# Nanobody side chains against a DUF2267 domain-containing protein

Target, a DUF2267 domain-containing protein: MRWDAFLEQVQERGQYATPQEAERSARTVLALLGAHLVGEVRAELAARLPETFAVILLNPLQATEPLSPERFVRATAAWIEGATERTAAWDVSAVLSVAADAAGEDLTHRILLQLPPGYDLLFGHPET

Starting nanobody, numbered sequentially like the target: EVQLQESGGGLVQAGGSLRLSCAASGSGVRIHDAGWYRQAPGKQREVVAVIGILGSTDYVDSVKGRFTISRDNAKNTVYLQMNSLKPEDTAVYYCNVRLLPGKRFEEWGKGTLVTVSS

The predicted pose of the binder on its target:
């Protein structure tokens, strides 16, 4: 997916007033997501994203313990000036749902298998 | 197109209980976060309770311990359980939802009247 198409989808999904706000949310959320993924799943997702975000995914921080969905949202809020848990939850949902569209159903399912329970809500899929 | 269906209002004696429901319907949309608001005659609409996508809740002080907001994601529905009702709880109650994905990210219910008699 091209950079401008991905960012436009994030901006529309999140209802961001500026592309800069959309990019900040995308960078923050994808950096955190990349720290949770390993192996082929991470590489396959990176191949579906623009190069800038693919680089973020392929250079993850060393993960020691996966974050719960609640802690993921709190971590996102800590990186964004002025954010609350409510606004960060929206940012996470907006970015992850666009990433799920780019990944497609099969890869999104495989991503969810690497994550703690509850991330399906943030990717935009109801619990089964 | 998204539609909200509110139900559960009515007349109840002080000390009684009611349960409000707000169900969202429409292709492909799901409630991200939601709240219940109320408006008494001659007053501004005020927040009563809110619930986030991961289930966190918050309440206005006057209803803490008496009201409980909850959600059922499979039914795309939000609830407000109102216990120990007081005459000052009399108002029109509205649900408000934010939806993801979709072009229209916020919807308001039509309102349901709750009357608490002494």
């Amino acid at each position: 997916m091209r950079w401008d198409a991905f960012l436009e989808q994030v901006q529309e999904r999140g209802q961001y007033a500026t592309p800069q706000e959309a990019e900040r949310s995308a960078r923050t959320v994808l950096a955190l997501l990349g720290a949770h993924l390993v192996g082929e799943v991470r590489a396959e997702l990176a191949a579906r994203l623009p190069e800038t975000f693919a680089v973020i995914l392929l250079n993850p921080l060393q993960a020691t313990e996966p974050l719960s969905p609640e802690r993921f949202v709190r971590a996102t809020a800590a990186w964004i000036e002025g954010a609350t848990e409510r606004t960060a939850a929206w940012d996470v949902s907006a970015v992850l749902s666009v990433a799920a569209d780019a990944a497609g159903e099969d890869l999104t399912h495989r991503i969810l298998l690497q994550l703690p329970p509850g991330y399906d809500l943030l990717f935009g899929h109801p619990e089964t | 197109e998204v539609q909200l269906q509110e139900s559960g209002g009515g007349l109840v004696q002080a000390g009684g209980s009611l349960r409000l429901s707000c169900a969202a319907s429409g292709s492909g949309v799901r409630i991200h976060d939601a709240g219940w608001y109320r408006q008494a005659p001659g007053k501004q609409r005020e927040v009563v309770a809110v619930i986030g996508i991961l289930g966190s809740t918050d309440y206005v002080d006057s209803v803490k311990g008496r009201f409980t907001i909850s959600r059922d994601n499979a039914k795309n529905t939000v609830y407000l359980q109102m216990n120990s009702l007081k005459p000052e709880d009399t108002a029109v109650y509205y649900c408000n939802v934010r939806l993801l994905p979709g072009k229209r990210f916020e919807e308001w219910g039509k309102g349901t009247l709750v009357t608490v008699s002494s």

Every structure and binding effect here comes from computation, not measurement.

## The CDR loops and the target's helices

Q: What does Leu54Asp + Leu99Ile + Leu100Asp do to the starting nanobody?

A: Predicted affinity falls sharply, and no reliable pose emerges. Leu54 originally rests against the target's Pro69, Glu70 and Leu122, and Leu100 against its Arg13, Trp90 and Ser93, while Leu99 only grazes Trp90. Burying carboxylates in place of leucines is plausibly costly.

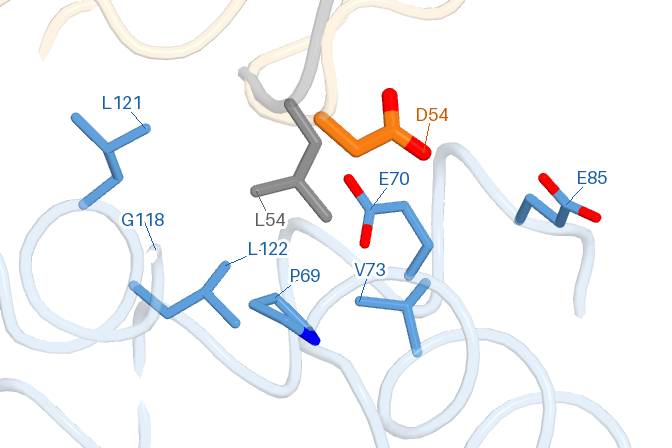
Leu54Asp overlaid on the earlier pose near target Pro69, Glu70 and Leu122, with the old side chain gray, the new orange and the target blue. In every panel, a dashed line is a polar contact in that particular model; the discussion ignores those that don't recur across predictions.

Q: How does Asp33Glu + Leu54Arg fare?

A: It is computed to be highly unfavorable, with no dependable placement. Lengthening Asp33 may disturb its salt bridge to the target's Arg86, and arginine may suit Leu54's largely nonpolar surroundings poorly.

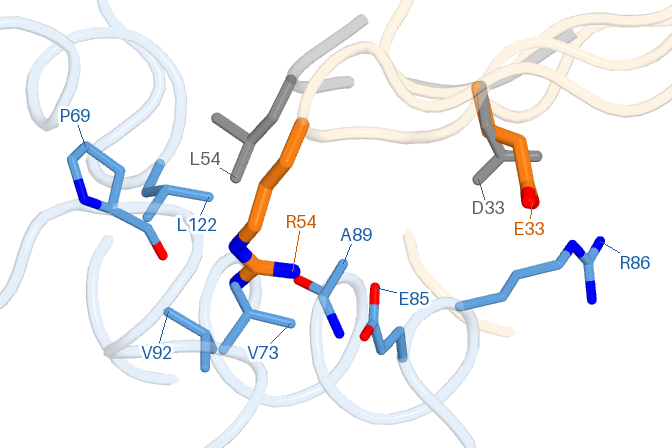
Asp33Glu + Leu54Arg overlaid on the earlier pose near target Pro69, Arg86 and Leu122.

Q: What about Arg30His + His32Ile in CDR1?

A: The modelled interaction gets much weaker, and the pose is uncertain. Arg30 had touched the target's Gly124 and Pro126. His32 had leaned on its Trp90 and hydrogen-bonded to Ser93 and the Ala89 backbone, bonds that an isoleucine side chain cannot make.

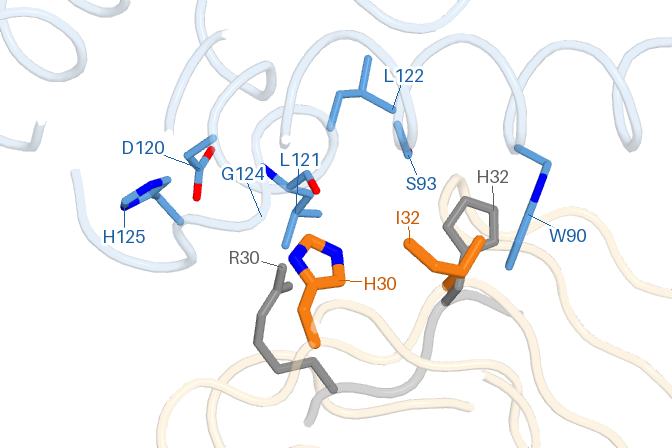
Arg30His + His32Ile near target Trp90, Ser93 and Gly124.

Q: What follows from Gly52Tyr + Leu100His?

A: Predicted affinity rises, making this the running best. Tyr52 reaches the target's Arg86, where glycine made no lasting contact. His100 leaves Arg13 and Trp90 to hydrogen-bond with the target backbone at Leu121, Leu122 and Gly124. The binder's Pro101 picks up Arg13 and Trp90, though His32 loses its Ala89 bond. Either change could account for the gain.

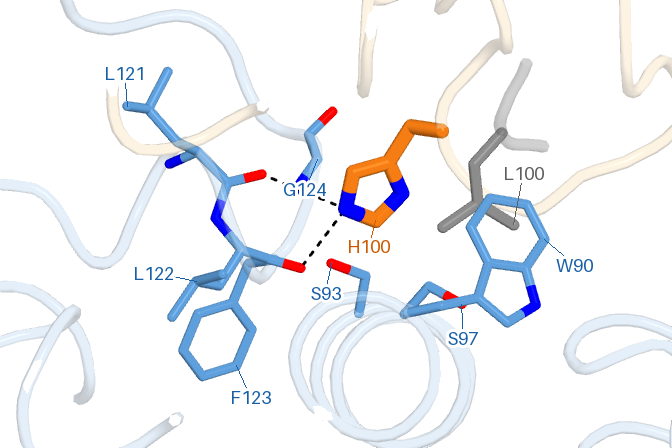
Leu100His near target Ser93, Leu121, Leu122 and Gly124.

## Around the target's C-terminal loop

Q: Where does Arg30Gly + Tyr52His + His100Ser take the running best?

A: The modelled interaction weakens greatly. His52 still meets the target's Arg86, but Gly30 lets go of Gly124 and Pro126, and Ser100 merely brushes Trp90, without histidine's backbone bonds. The smaller side chains probably leave too much surface uncovered.

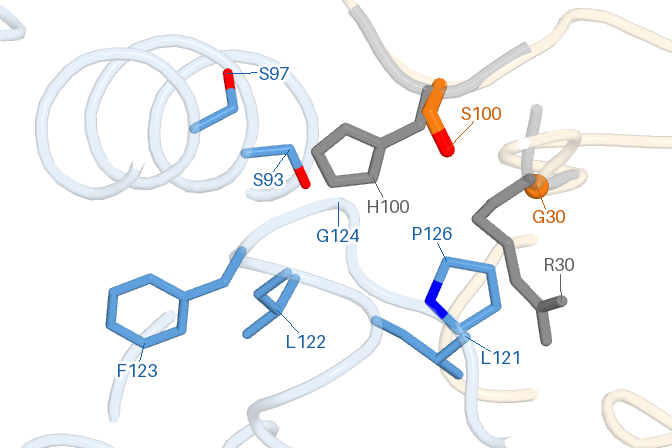
Arg30Gly and His100Ser near target Ser93, Gly124 and Pro126.

Q: And Arg30Phe + His100Leu?

A: This pair is computed to be strongly unfavorable. Phe30 trades the target's Gly124 for Leu121 and keeps Pro126. Leu100 contacts Arg13 and Ser93 but lacks the backbone bonds, while the binder's Pro101 comes away from Trp90, Ser93 and Ala94. The cost may lie partly in how CDR3 settles.

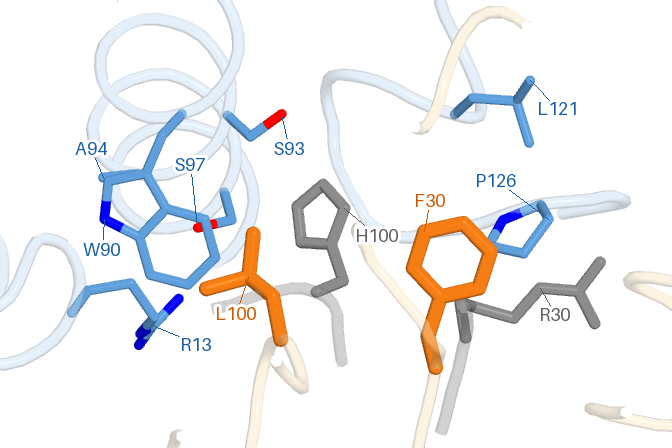
Arg30Phe + His100Leu near target Arg13, Ser93, Leu121 and Pro126.

Q: What happens with Arg30Phe + Pro101Phe + Phe105His?

A: The modelled interaction gets stronger, and all three changes carry forward in the new running best. Phe30 adds the target's Leu121 to Gly124 and Pro126. His105 retains Gln15 and Trp90, drops Arg13 and gains a hydrogen bond to Glu12. Phe101 keeps only Arg13 of proline's partners, and the binder's His100 swings from the C-terminal loop toward Arg13. No single change can claim the credit.

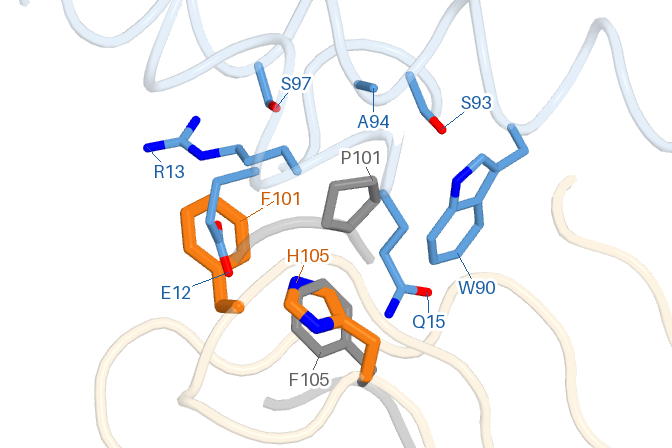
Pro101Phe and Phe105His near target Glu12, Arg13, Gln15 and Trp90.

## The surface around the target's Trp90

Q: What is the effect of Asp33Trp + Ile53Leu + His100Glu?

A: Predicted affinity drops steeply, leaving no trustworthy pose. Asp33 had only skimmed the target's Arg86, and Ile53 lay against Leu121 and Leu122. His100 had nestled by Trp90, bonding to Ser93 and the Arg13 and Ala94 backbones. A partly buried glutamate or a crowding tryptophan could be responsible.

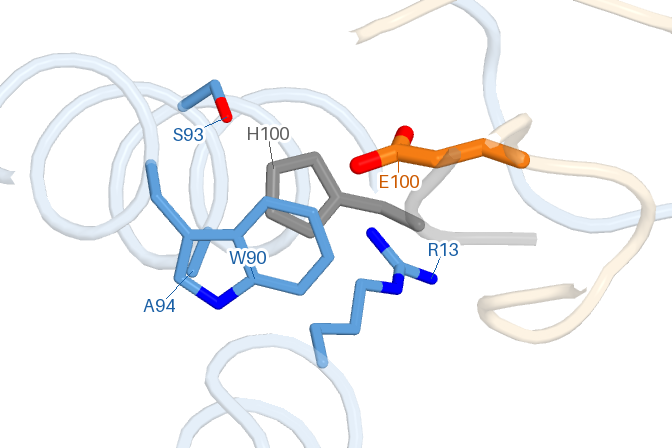
His100Glu near target Arg13, Trp90, Ser93 and Ala94.

Q: How does CDR3 respond to Arg98Met + Phe101Tyr?

A: The result is computed to be very unfavorable. Met98 keeps the target's Trp90 and removes a positive charge near its Arg86, which looks helpful. However, Tyr101 loses Arg13, and the binder's His100 loses Trp90 and its Arg13 backbone bond. A new contact from the binder's Lys103 to Glu12 apparently cannot compensate.

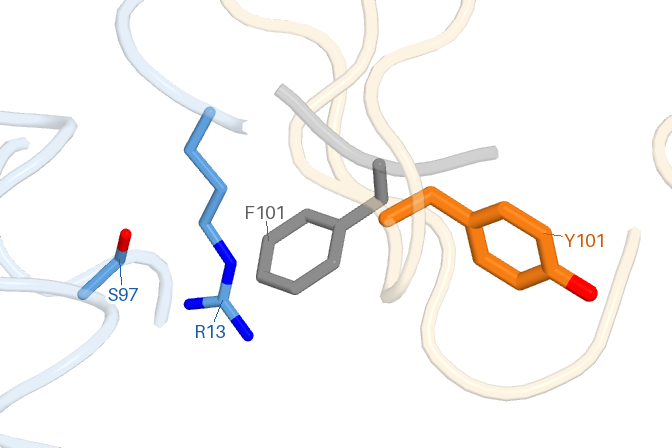
Phe101Tyr near target Arg13 and Ser97.

Q: What comes of Phe30Arg + Leu99Arg + Gly102Ser?

A: The modelled interaction becomes far weaker. Arg30 bonds to the target's Leu121 backbone but gives up Pro126. Positions 99 and 102 make little contact before or after. Elsewhere, the binder's His100 and His105 lose their bonds to Ala94 and Glu12, suggesting an unsettled CDR3.

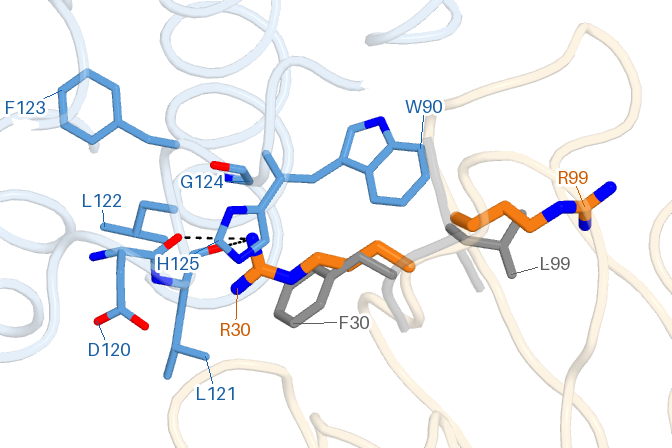
Phe30Arg and Leu99Arg near target Trp90, Leu121 and Gly124.

## The patch at the target's Leu121 and Leu122

Q: What does Phe30Tyr + Ile53Phe bring?

A: A large fall in predicted affinity. Tyr30 holds only the target's Gly124, losing Leu121 and Pro126. Phe53 adds Ser93 to isoleucine's contacts, while the binder's Leu54 slips off Leu121. The extra bulk may fit this patch badly.

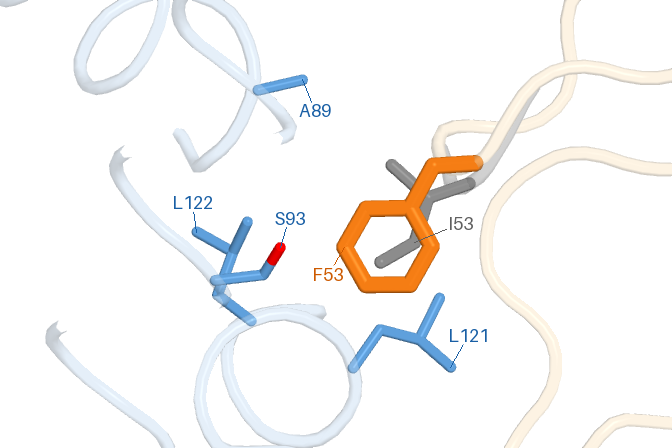
Ile53Phe near target Ser93, Leu121 and Leu122.

Q: What about Leu54Val alone?

A: The modelled interaction gets much weaker. Valine keeps the target's Pro69, Glu70 and Leu122 but misses Leu121, and the binder's His32 regains its Ala89 bond. The shorter side chain may fill the site less well, though these contacts hardly explain so large a loss.

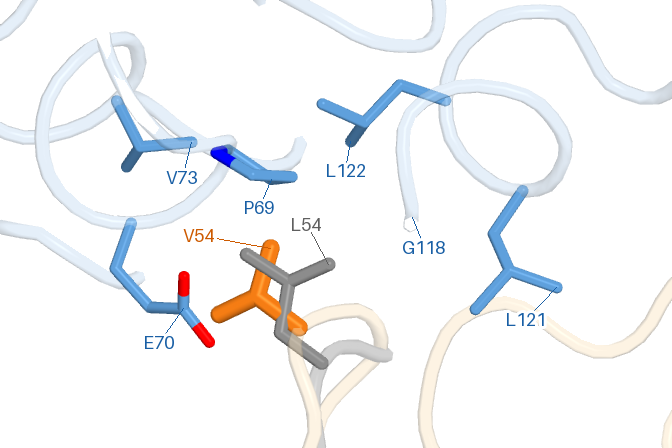
Leu54Val near target Pro69, Glu70, Leu121 and Leu122.

## CDR3 and the neighboring CDR2

Q: How does His100Leu fare on its own?

A: Predicted affinity rises, and this mutant becomes the running best. Leucine gives up histidine's hydrogen bonds but still covers the target's Arg13, Trp90 and Ser93. The binder's Phe101 gains Ser97 and Gly124, and His32 recovers its Ala89 bond, although Leu54 and Asn73 leave Leu121. The unfavorable Arg30Phe + His100Leu mutant differed only in having Pro101 and Phe105, so leucine's value appears to depend on its CDR3 neighbors.

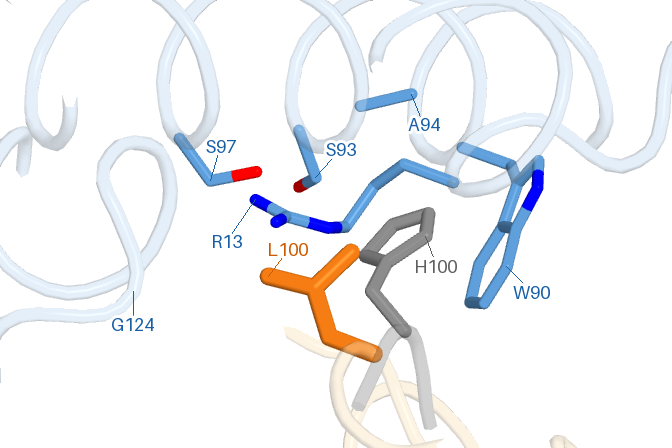
His100Leu near target Arg13, Trp90 and Ser93.

Q: What does Leu54Lys + Ser56Pro + Phe101Ile do?

A: It is computed to be deeply unfavorable, without a credible pose. Lysine puts another charge at position 54, proline removes the hydroxyl of Ser56, which bonded to the target's Arg86, and isoleucine replaces a ring spanning Arg13, Ser97 and Gly124. Any of these could contribute.

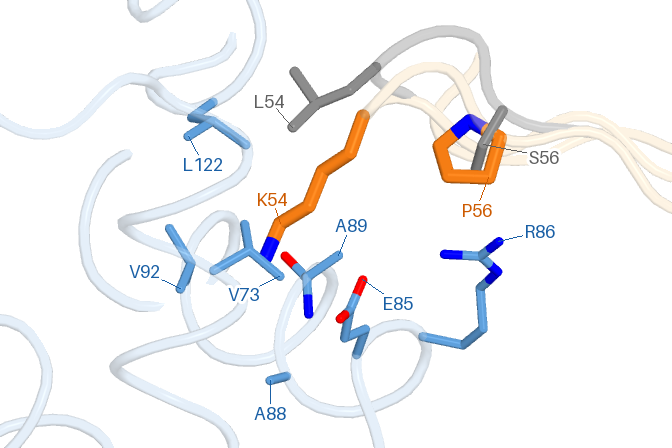
Leu54Lys and Ser56Pro overlaid on the earlier pose near target Arg86 and Leu122.

Q: And His105Tyr?

A: Predicted affinity falls a long way. Tyrosine still touches the target's Gln15 but loses the hydrogen bond to Glu12. Histidine's smaller ring probably positions its donor better for that carboxylate.

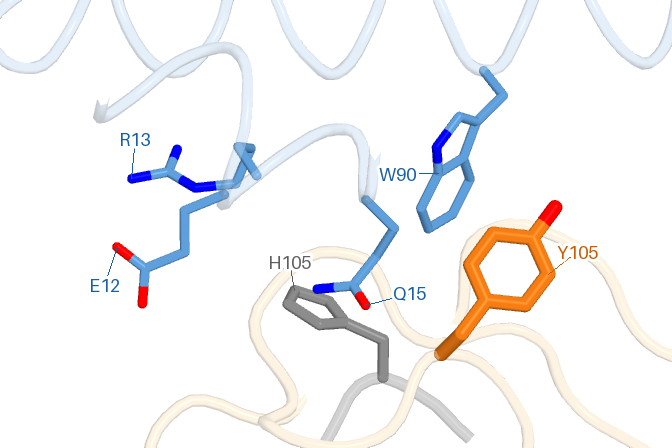
His105Tyr near target Glu12 and Gln15.

## The whole interface

The best design overall carries Arg30Phe + Gly52Tyr + Pro101Phe + Phe105His, with position 100 back at leucine. Its predicted affinity is far above the start's, and its interface is modelled with confidence.

Final nanobody: EVQLQESGGGLVQAGGSLRLSCAASGSGVFIHDAGWYRQAPGKQREVVAVIYILGSTDYVDSVKGRFTISRDNAKNTVYLQMNSLKPEDTAVYYCNVRLLFGKRHEEWGKGTLVTVSS

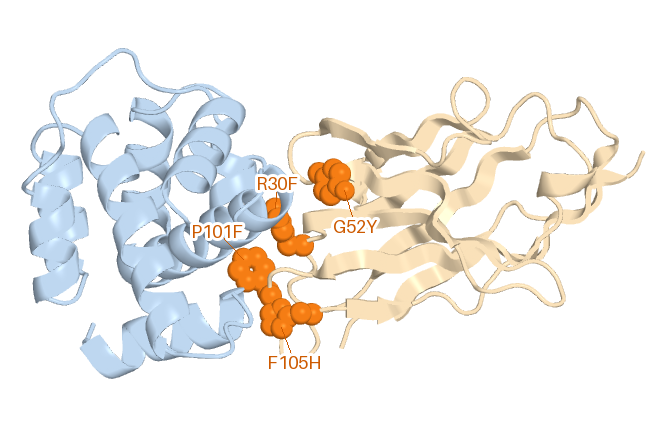
The final complex, with the target pale blue, the binder pale orange and side chains differing from the start as orange spheres.

The predictions favor closely fitting nonpolar side chains on the binder: Phe30, Ile53 and Leu54 around the target's Leu121, Leu122 and Pro126, Leu100 against Arg13 and Trp90, and Phe101 reaching Ser97 and Gly124. They pair these with well-placed polar groups: His32 bonding to Ala89 and Ser93, Ser56 to Arg86, and His105 to Glu12. Tyr52 also lies against the target's Arg86, and Arg98 against its Trp90.

The clearest things to avoid are valine at 54 and tyrosine at 105, each unfavorable alone. Charges at 54, acids at 100, tyrosine at 30 or 101, and phenylalanine at 53 also look risky, though they appear only alongside other changes. Position 100 is best judged together with the rest of CDR3, since more hydrogen bonds there do not always mean higher predicted affinity.